Tuning a nanobody against a prolyl 4-hydroxylase-like protein

The target is a prolyl 4-hydroxylase alpha subunit-like protein of the 2OG-Fe(II) oxygenase family, from Burkholderiales.

Target sequence: MASTDHLIDTLADQGWVVCDNTIDATLRRHLYTQSTEAWATGAFQQAGIGRGATHILNTTIRGDTIFWIEPAQAFGASSDFLLWASGLRHELNRLLYTGLNSTEFHFARYPAGQGYKKHLDQHKDQRHRQISLVLYLNSDWIEADGGELCLYAAQDESQEIQRILPQPGRLVLFRSDLFPHEVLPCAQTRWSLTGWFRTDMAG

Starting nanobody, numbered sequentially along the chain: QVQLVESGGGLVQPRGSLRLSCAASGFSIGKFMMSWYRQAPGKEREMVSTISGNGGNTNYSDSVKGRFTISRDNAKNTVYLHMNSLKPEDTAVYYCNANLAANIPWGQGTQVTVSS

This is the structural model for those sequences.
Amino acid sequence: MASTDHLIDTLADQGWVVCDNTIDATLRRHLYTQSTEAWATGAFQQAGIGRGATHILNTTIRGDTIFWIEPAQAFGASSDFLLWASGLRHELNRLLYTGLNSTEFHFARYPAGQGYKKHLDQHKDQRHRQISLVLYLNSDWIEADGGELCLYAAQDESQEIQRILPQPGRLVLFRSDLFPHEVLPCAQTRWSLTGWFRTDMAG
Amino acid sequence: QVQLVESGGGLVQPRGSLRLSCAASGFSIGKFMMSWYRQAPGKEREMVSTISGNGGNTNYSDSVKGRFTISRDNAKNTVYLHMNSLKPEDTAVYYCNANLAANIPWGQGTQVTVSS
Repeated sequence: MASTDHLIDTLADQGWVVCDNTIDATLRRHLYTQSTEAWATGAFQQAGIGRGATHILNTTIRGDTIFWIEPAQAFGASSDFLLWASGLRHELNRLLYTGLNSTEFHFARYPAGQGYKKHLDQHKDQRHRQISLVLYLNSDWIEADGGELCLYAAQDESQEIQRILPQPGRLVLFRSDLFPHEVLPCAQTRWSLTGWFRTDMAG
Repeated sequence: QVQLVESGGGLVQPRGSLRLSCAASGFSIGKFMMSWYRQAPGKEREMVSTISGNGGNTNYSDSVKGRFTISRDNAKNTVYLHMNSLKPEDTAVYYCNANLAANIPWGQGTQVTVSS
């Protein structure tokens, strides 16, 4: 695993970062295999929107299926990823004065033609999700395949600030409370590992 | 101790100007994106402007774009909000923050009141 110092510095500077050399190709490939095997067994479920009483399924808004990586049952590549993420959480807390005390991650699958409409990852009444993470797992991806992650300005959600192609092994982090974003429709099945660094406190 | 102290607010006439300051102590702002927020009575706190750690990127909400300018002086560990063409709807308590999780407490803010 590469050093995370530059990743953390960039995140502090602008609130989002894209890195292409943090997760090695072997770990990416093994995560991809775990994800596709879990899907083949029917372990994925339709992803919803909202929380608690407002939780709904609406594929015109969110078109992925997901499989949660439970820490107590994690194995192989999932366990290796969670260990790396725990180390990153420690460094984020030390260097950025964050109070991150937990994580949650899942595999995500978008079939061709599907995406996810513009949203924020953090509800304004509940601020448990602090930093969003996406790791792209596909072995290849070209511009014509689409499926881009589009980030929008925190103060002006009509202003696109970044369009990120889901290149193999690309890692994206962004402040969950700041950047509206969407996933554009893809031309092939898009596989990723997605999740959050969290603060599980009321304050 | 990590602390942010806002100042520079006051009572102004419509179309007036103010310059707000946010002085940080206990940490260096030099690496961090910084933001100004405001909170009107009975309303939720809203972000009005951000500035990147190096100062190269600034962003504004539609309600203040063209009228407010965010800046920073990392050597003075301070962020500024220059407010021009003030309107009654700009009346609020203004806060700055580093947009970090729970570790940087909000300051007391500084009151801006624009007479109607």

Every structure and binding effect described here is computed, and none has been measured.

The nanobody's A101, in CDR3, rests against target Q130. What does A101P do to the starting design, our reference?

Prediction: Computed binding holds about level, so the reference stays. The proline lies against target T98, I131 and R175 instead, apparently an even trade.

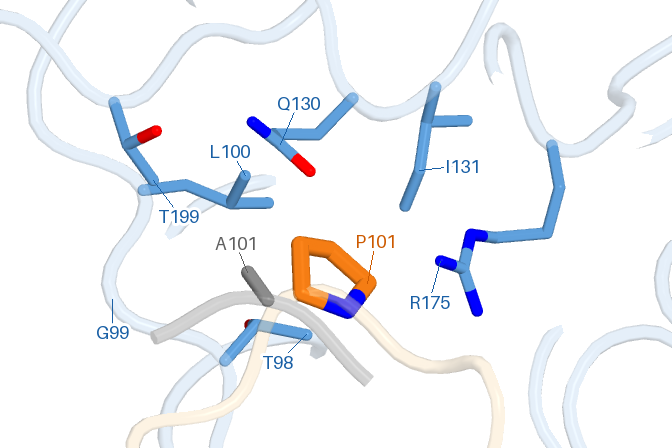
A101P near target T98, Q130, I131 and R175, with the old side chain gray, the new one orange and target residues blue. These views use one predicted model apiece and draw its polar contacts as dashes; the text goes by what most predictions agree on, which may be fewer bonds.

Next door, binder L100 only grazes target L96 and R175. How does the polar change L100N fare?

Prediction: Computed binding goes down, and the mutant has no reliable pose. The leucine's faint contacts do little to explain the loss.

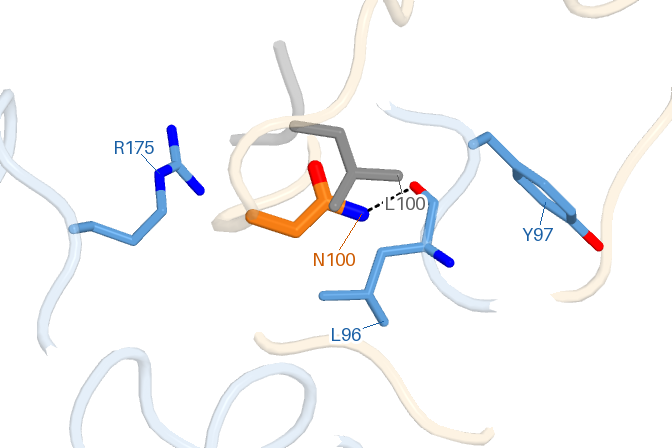
L100N beside target L96, Y97 and R175.

In CDR2, G53 uses its backbone to hydrogen-bond with target D13. What happens when G53K puts a positive charge near that aspartate?

Prediction: Down goes computed binding, with the nanobody's placement uncertain. Such a close backbone approach probably leaves little room for a side chain.

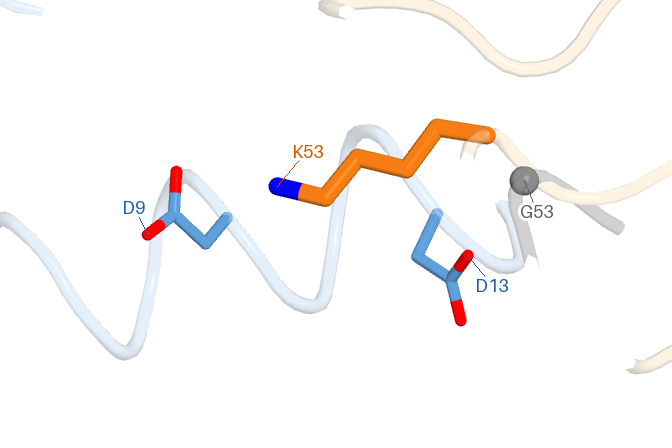
G53K with target D9 and D13.

Binder L100 remains in light contact with target L96 and R175. What about L100E, an acid near that arginine?

Prediction: Computed binding goes down sharply, and no trustworthy pose emerges. A charge may be costly to bury here, and target D177 could repel it.

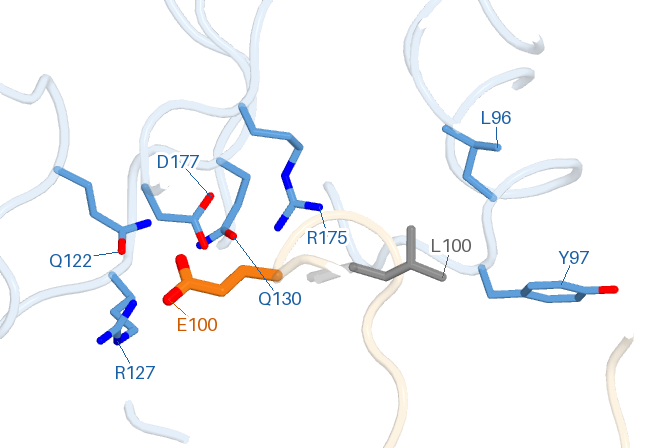
L100E laid onto the earlier pose, near target L96, Y97, R175 and D177.

Binder N54 makes a backbone hydrogen bond to target D13, while N99 makes one to R175 and leans on L178. What comes of N54R with N99M?

Prediction: Computed binding is essentially unchanged, and neither change is kept. R54 retains the bond and adds a salt bridge to D13, while M99 lies against R175 and L178 without its predecessor's hydrogen bond. Gains and losses may cancel.

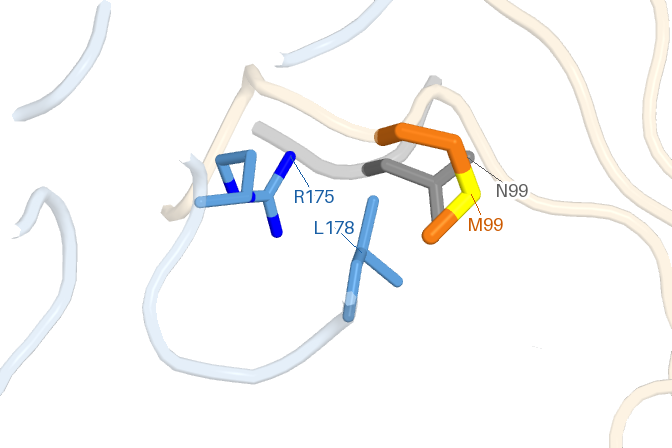
N99M next to target R175 and L178.

Binder F27, in CDR1, brushes target Y97, and S52 brushes D13. How does the pair F27L and S52D perform?

Prediction: This mutant's computed binding goes down, leaving its pose in doubt. D52 may repel D13, though the lost aromatic ring could also matter.

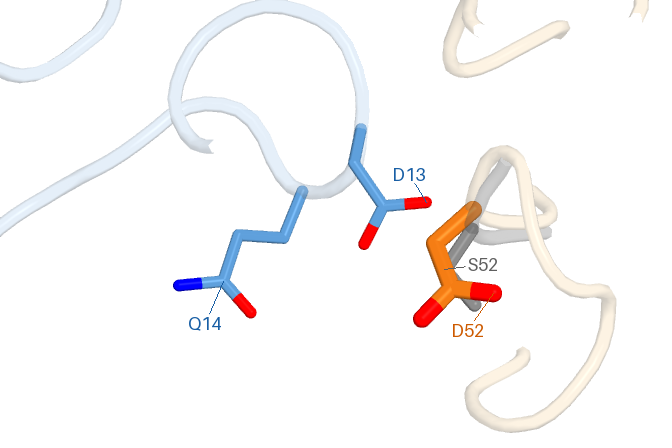
S52D near target D13 and Q14.

Binder A98 has no lasting contact with the target, and L100 just reaches L96 and R175. What if A98L is combined with L100G?

Prediction: Computed binding goes up, and this mutant becomes the reference. L98 lightly meets target L96 and Y97, G100 skims R175, and binder I104 now settles on Y97. Shifting bulk along CDR3 may seat the loop better, but neither change can be credited alone.

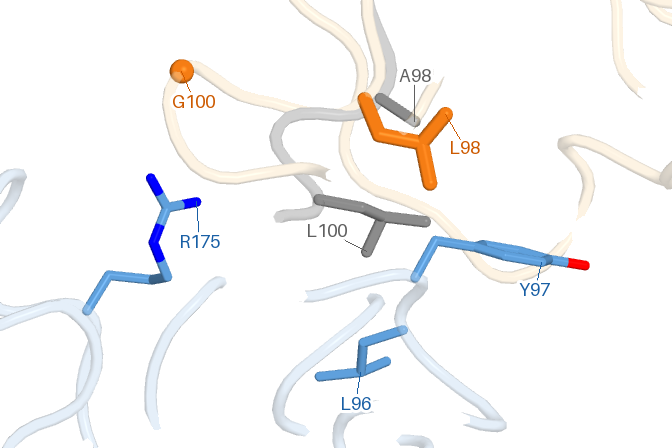
A98L and L100G by target L96, Y97 and R175, with the old binder laid onto the new pose.

Binder F32 nestles among target A12, L95, L96 and Y97, while A101 now only grazes Q130. Where do F32M and A101P lead?

Prediction: Computed binding goes down steeply, with no dependable pose. Proline was tolerated in the starting design, so suspicion falls on losing the ring from this hydrophobic patch, although CDR3 has since changed.

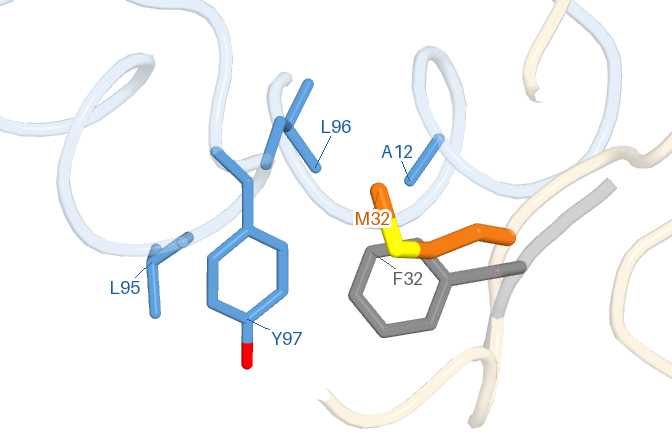
F32M among target A12, L95, L96 and Y97.

Binder F27 now rests on target Y97. M33 shares a backbone hydrogen bond with target A12 and lies against Q14 and L178. What is the effect of F27W with M33Y?

Prediction: Computed binding goes down, and the binder cannot be placed with assurance. Either larger ring might crowd its site.

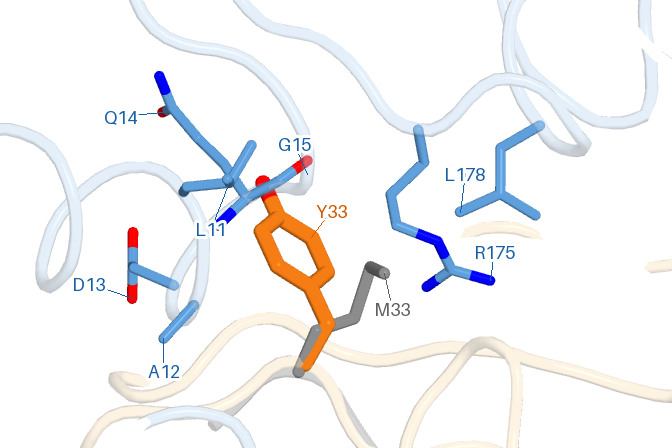
M33Y laid onto the earlier pose, near target A12, Q14 and L178.

In CDR2, N59 makes only glancing contact with target A153 and Q155. What does N59T bring?

Prediction: Up goes computed binding, giving a new reference. T59 sits against target A154 and hydrogen-bonds to its backbone, and binder M47 gains a backbone hydrogen bond to Q155. Threonine's compact pairing of hydroxyl and methyl seems to suit this loop.

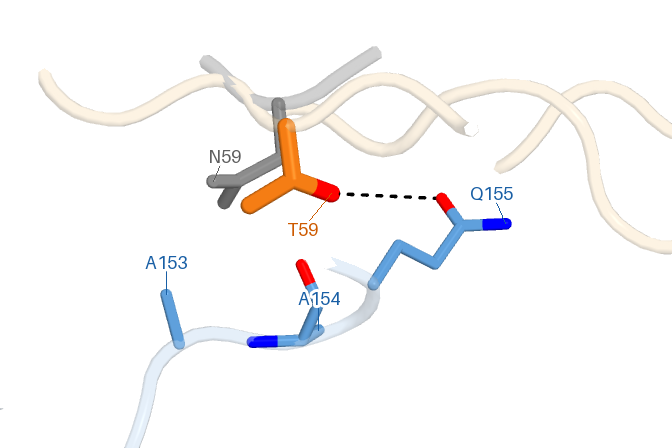
N59T with target A153, A154 and Q155.

Binder M33 still meets target A12, Q14 and L178, and G53 still bonds to D13. How do M33K and G53Y fare together?

Prediction: The result is a large step down in computed binding, without a credible pose. Lysine puts a charge by hydrophobic L178, and tyrosine may obstruct the approach to D13. Either could be responsible.

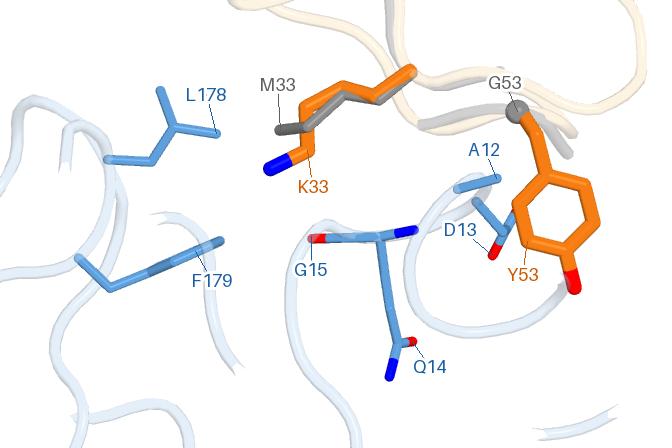
M33K and G53Y laid onto the earlier pose, near target A12, D13, Q14 and L178.

Binder S52 sits just within reach of target D13. What follows from S52K?

Prediction: Computed binding goes down. K52 lies against and hydrogen-bonds to target Q14, binder N54 gains a hydrogen bond to D13, and L98 gains one to R175. However, binder M47 loses its bond to Q155, and K65 its salt bridge with D156. The long side chain may tilt the nanobody away from that loop.

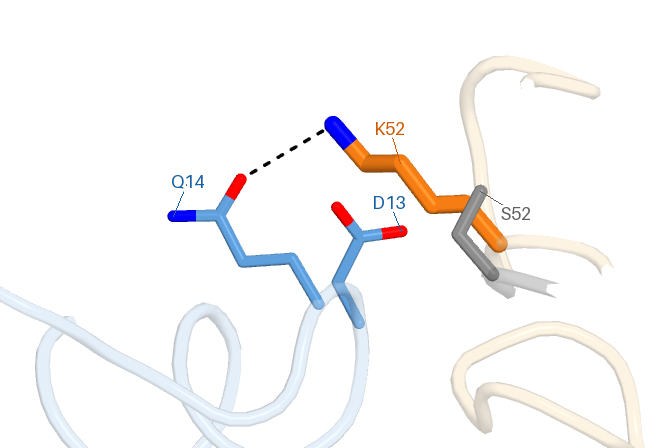
S52K beside target D13 and Q14.

Binder G100 now has no consistent target contact, and A102 skims Y97. What happens with G100N and A102S?

Prediction: Computed binding goes up, and both changes enter the reference. N100 stays clear of the target and S102 still only skims Y97, but binder L98 presses on Y97 and N103 hydrogen-bonds to the backbone of target T98. The benefit may come through loop shape. Asparagine at 100 fared differently in the starting design, so its surroundings seem to matter.

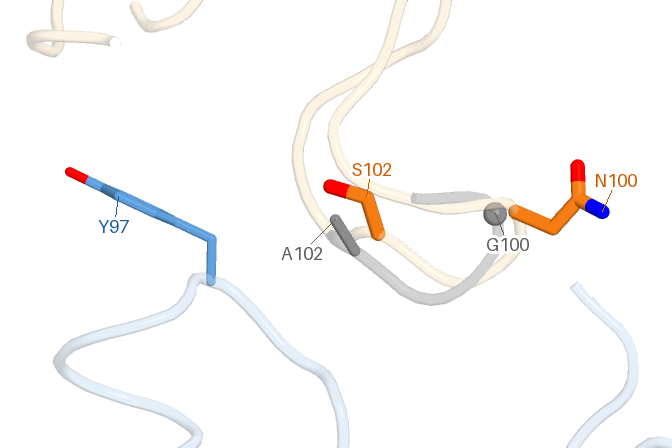
G100N and A102S near target Y97.

Binder F27 lies on target Y97, and G53 holds D13 through its backbone. What about F27W paired with G53V?

Prediction: Computed binding goes down a long way, and the pose is unresolved. Branched valine probably crowds D13, in keeping with the other replacements of G53, though tryptophan may share the blame.

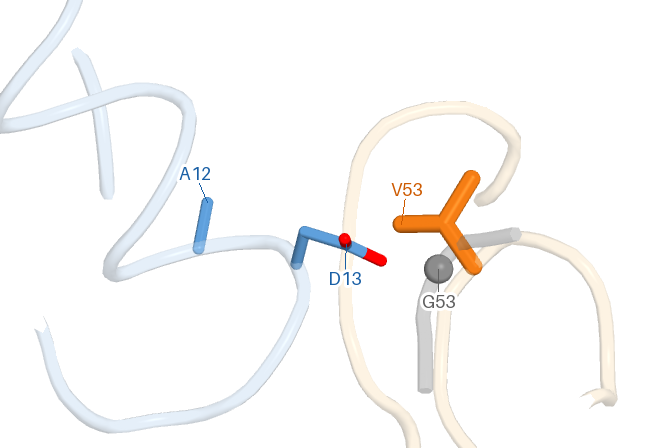
G53V by target A12 and D13.

Binder N99 now leans on target R175, and S102 lightly touches Y97. What results from N99M together with S102A, which restores the original alanine?

Prediction: Computed binding goes up, and the mutant takes over as the reference. Both positions keep the same partners, so contacts do not explain the gain. Methionine may fit better along the arginine's hydrocarbon stem, but it was never tested alone.

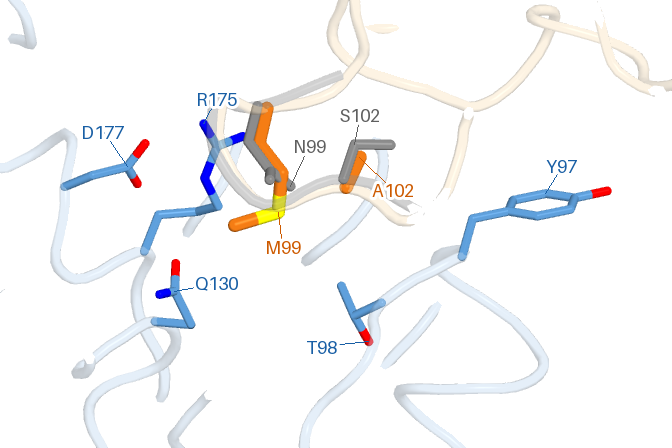
N99M and S102A near target Y97, Q130 and R175.

That mutant is the best design overall. It carries N59T, A98L, N99M and L100N, with a confidently modelled interface and computed binding far above the start.

Its sequence: QVQLVESGGGLVQPRGSLRLSCAASGFSIGKFMMSWYRQAPGKEREMVSTISGNGGNTTYSDSVKGRFTISRDNAKNTVYLHMNSLKPEDTAVYYCNLMNAANIPWGQGTQVTVSS

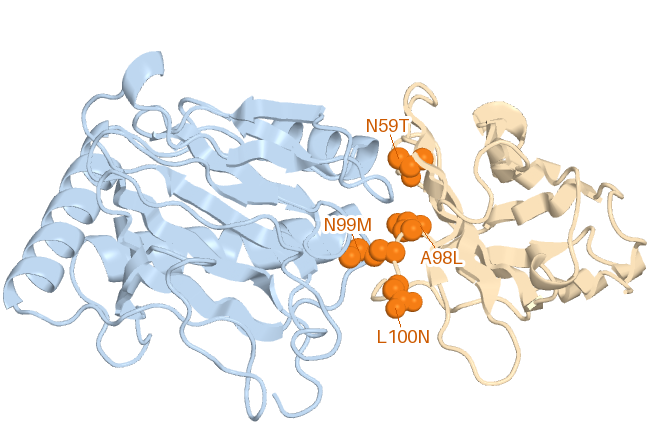
The whole final complex, with the target pale blue, the binder pale orange and side chains that differ from the start as orange spheres.

For this target, the predictions favor a binder whose backbone hydrogen-bonds to target A12 and D13 through positions 31, 33, 53 and 54. They favor glycine at 53, a small serine at 52, and methionine at 33 against target Q14 and L178. The hydrophobic patch around target L96 and Y97 appears to suit binder F27, F32 and I104.

In CDR3, the favored combination has L98 and M99 by target R175, with N103 bonding to the backbone of target Y97 and T98. Binder position 100 seems to depend on its neighbors. The target's A154 to D156 loop favors threonine at binder position 59, supported by framework M47, V48 and K65, while binder E44 forms a salt bridge with target R127.

The predictions argue against a side chain at binder position 53, a charge at 52 and glutamate at 100. Replacing F27, F32 or M33 also looks risky, although those changes were only tried in pairs.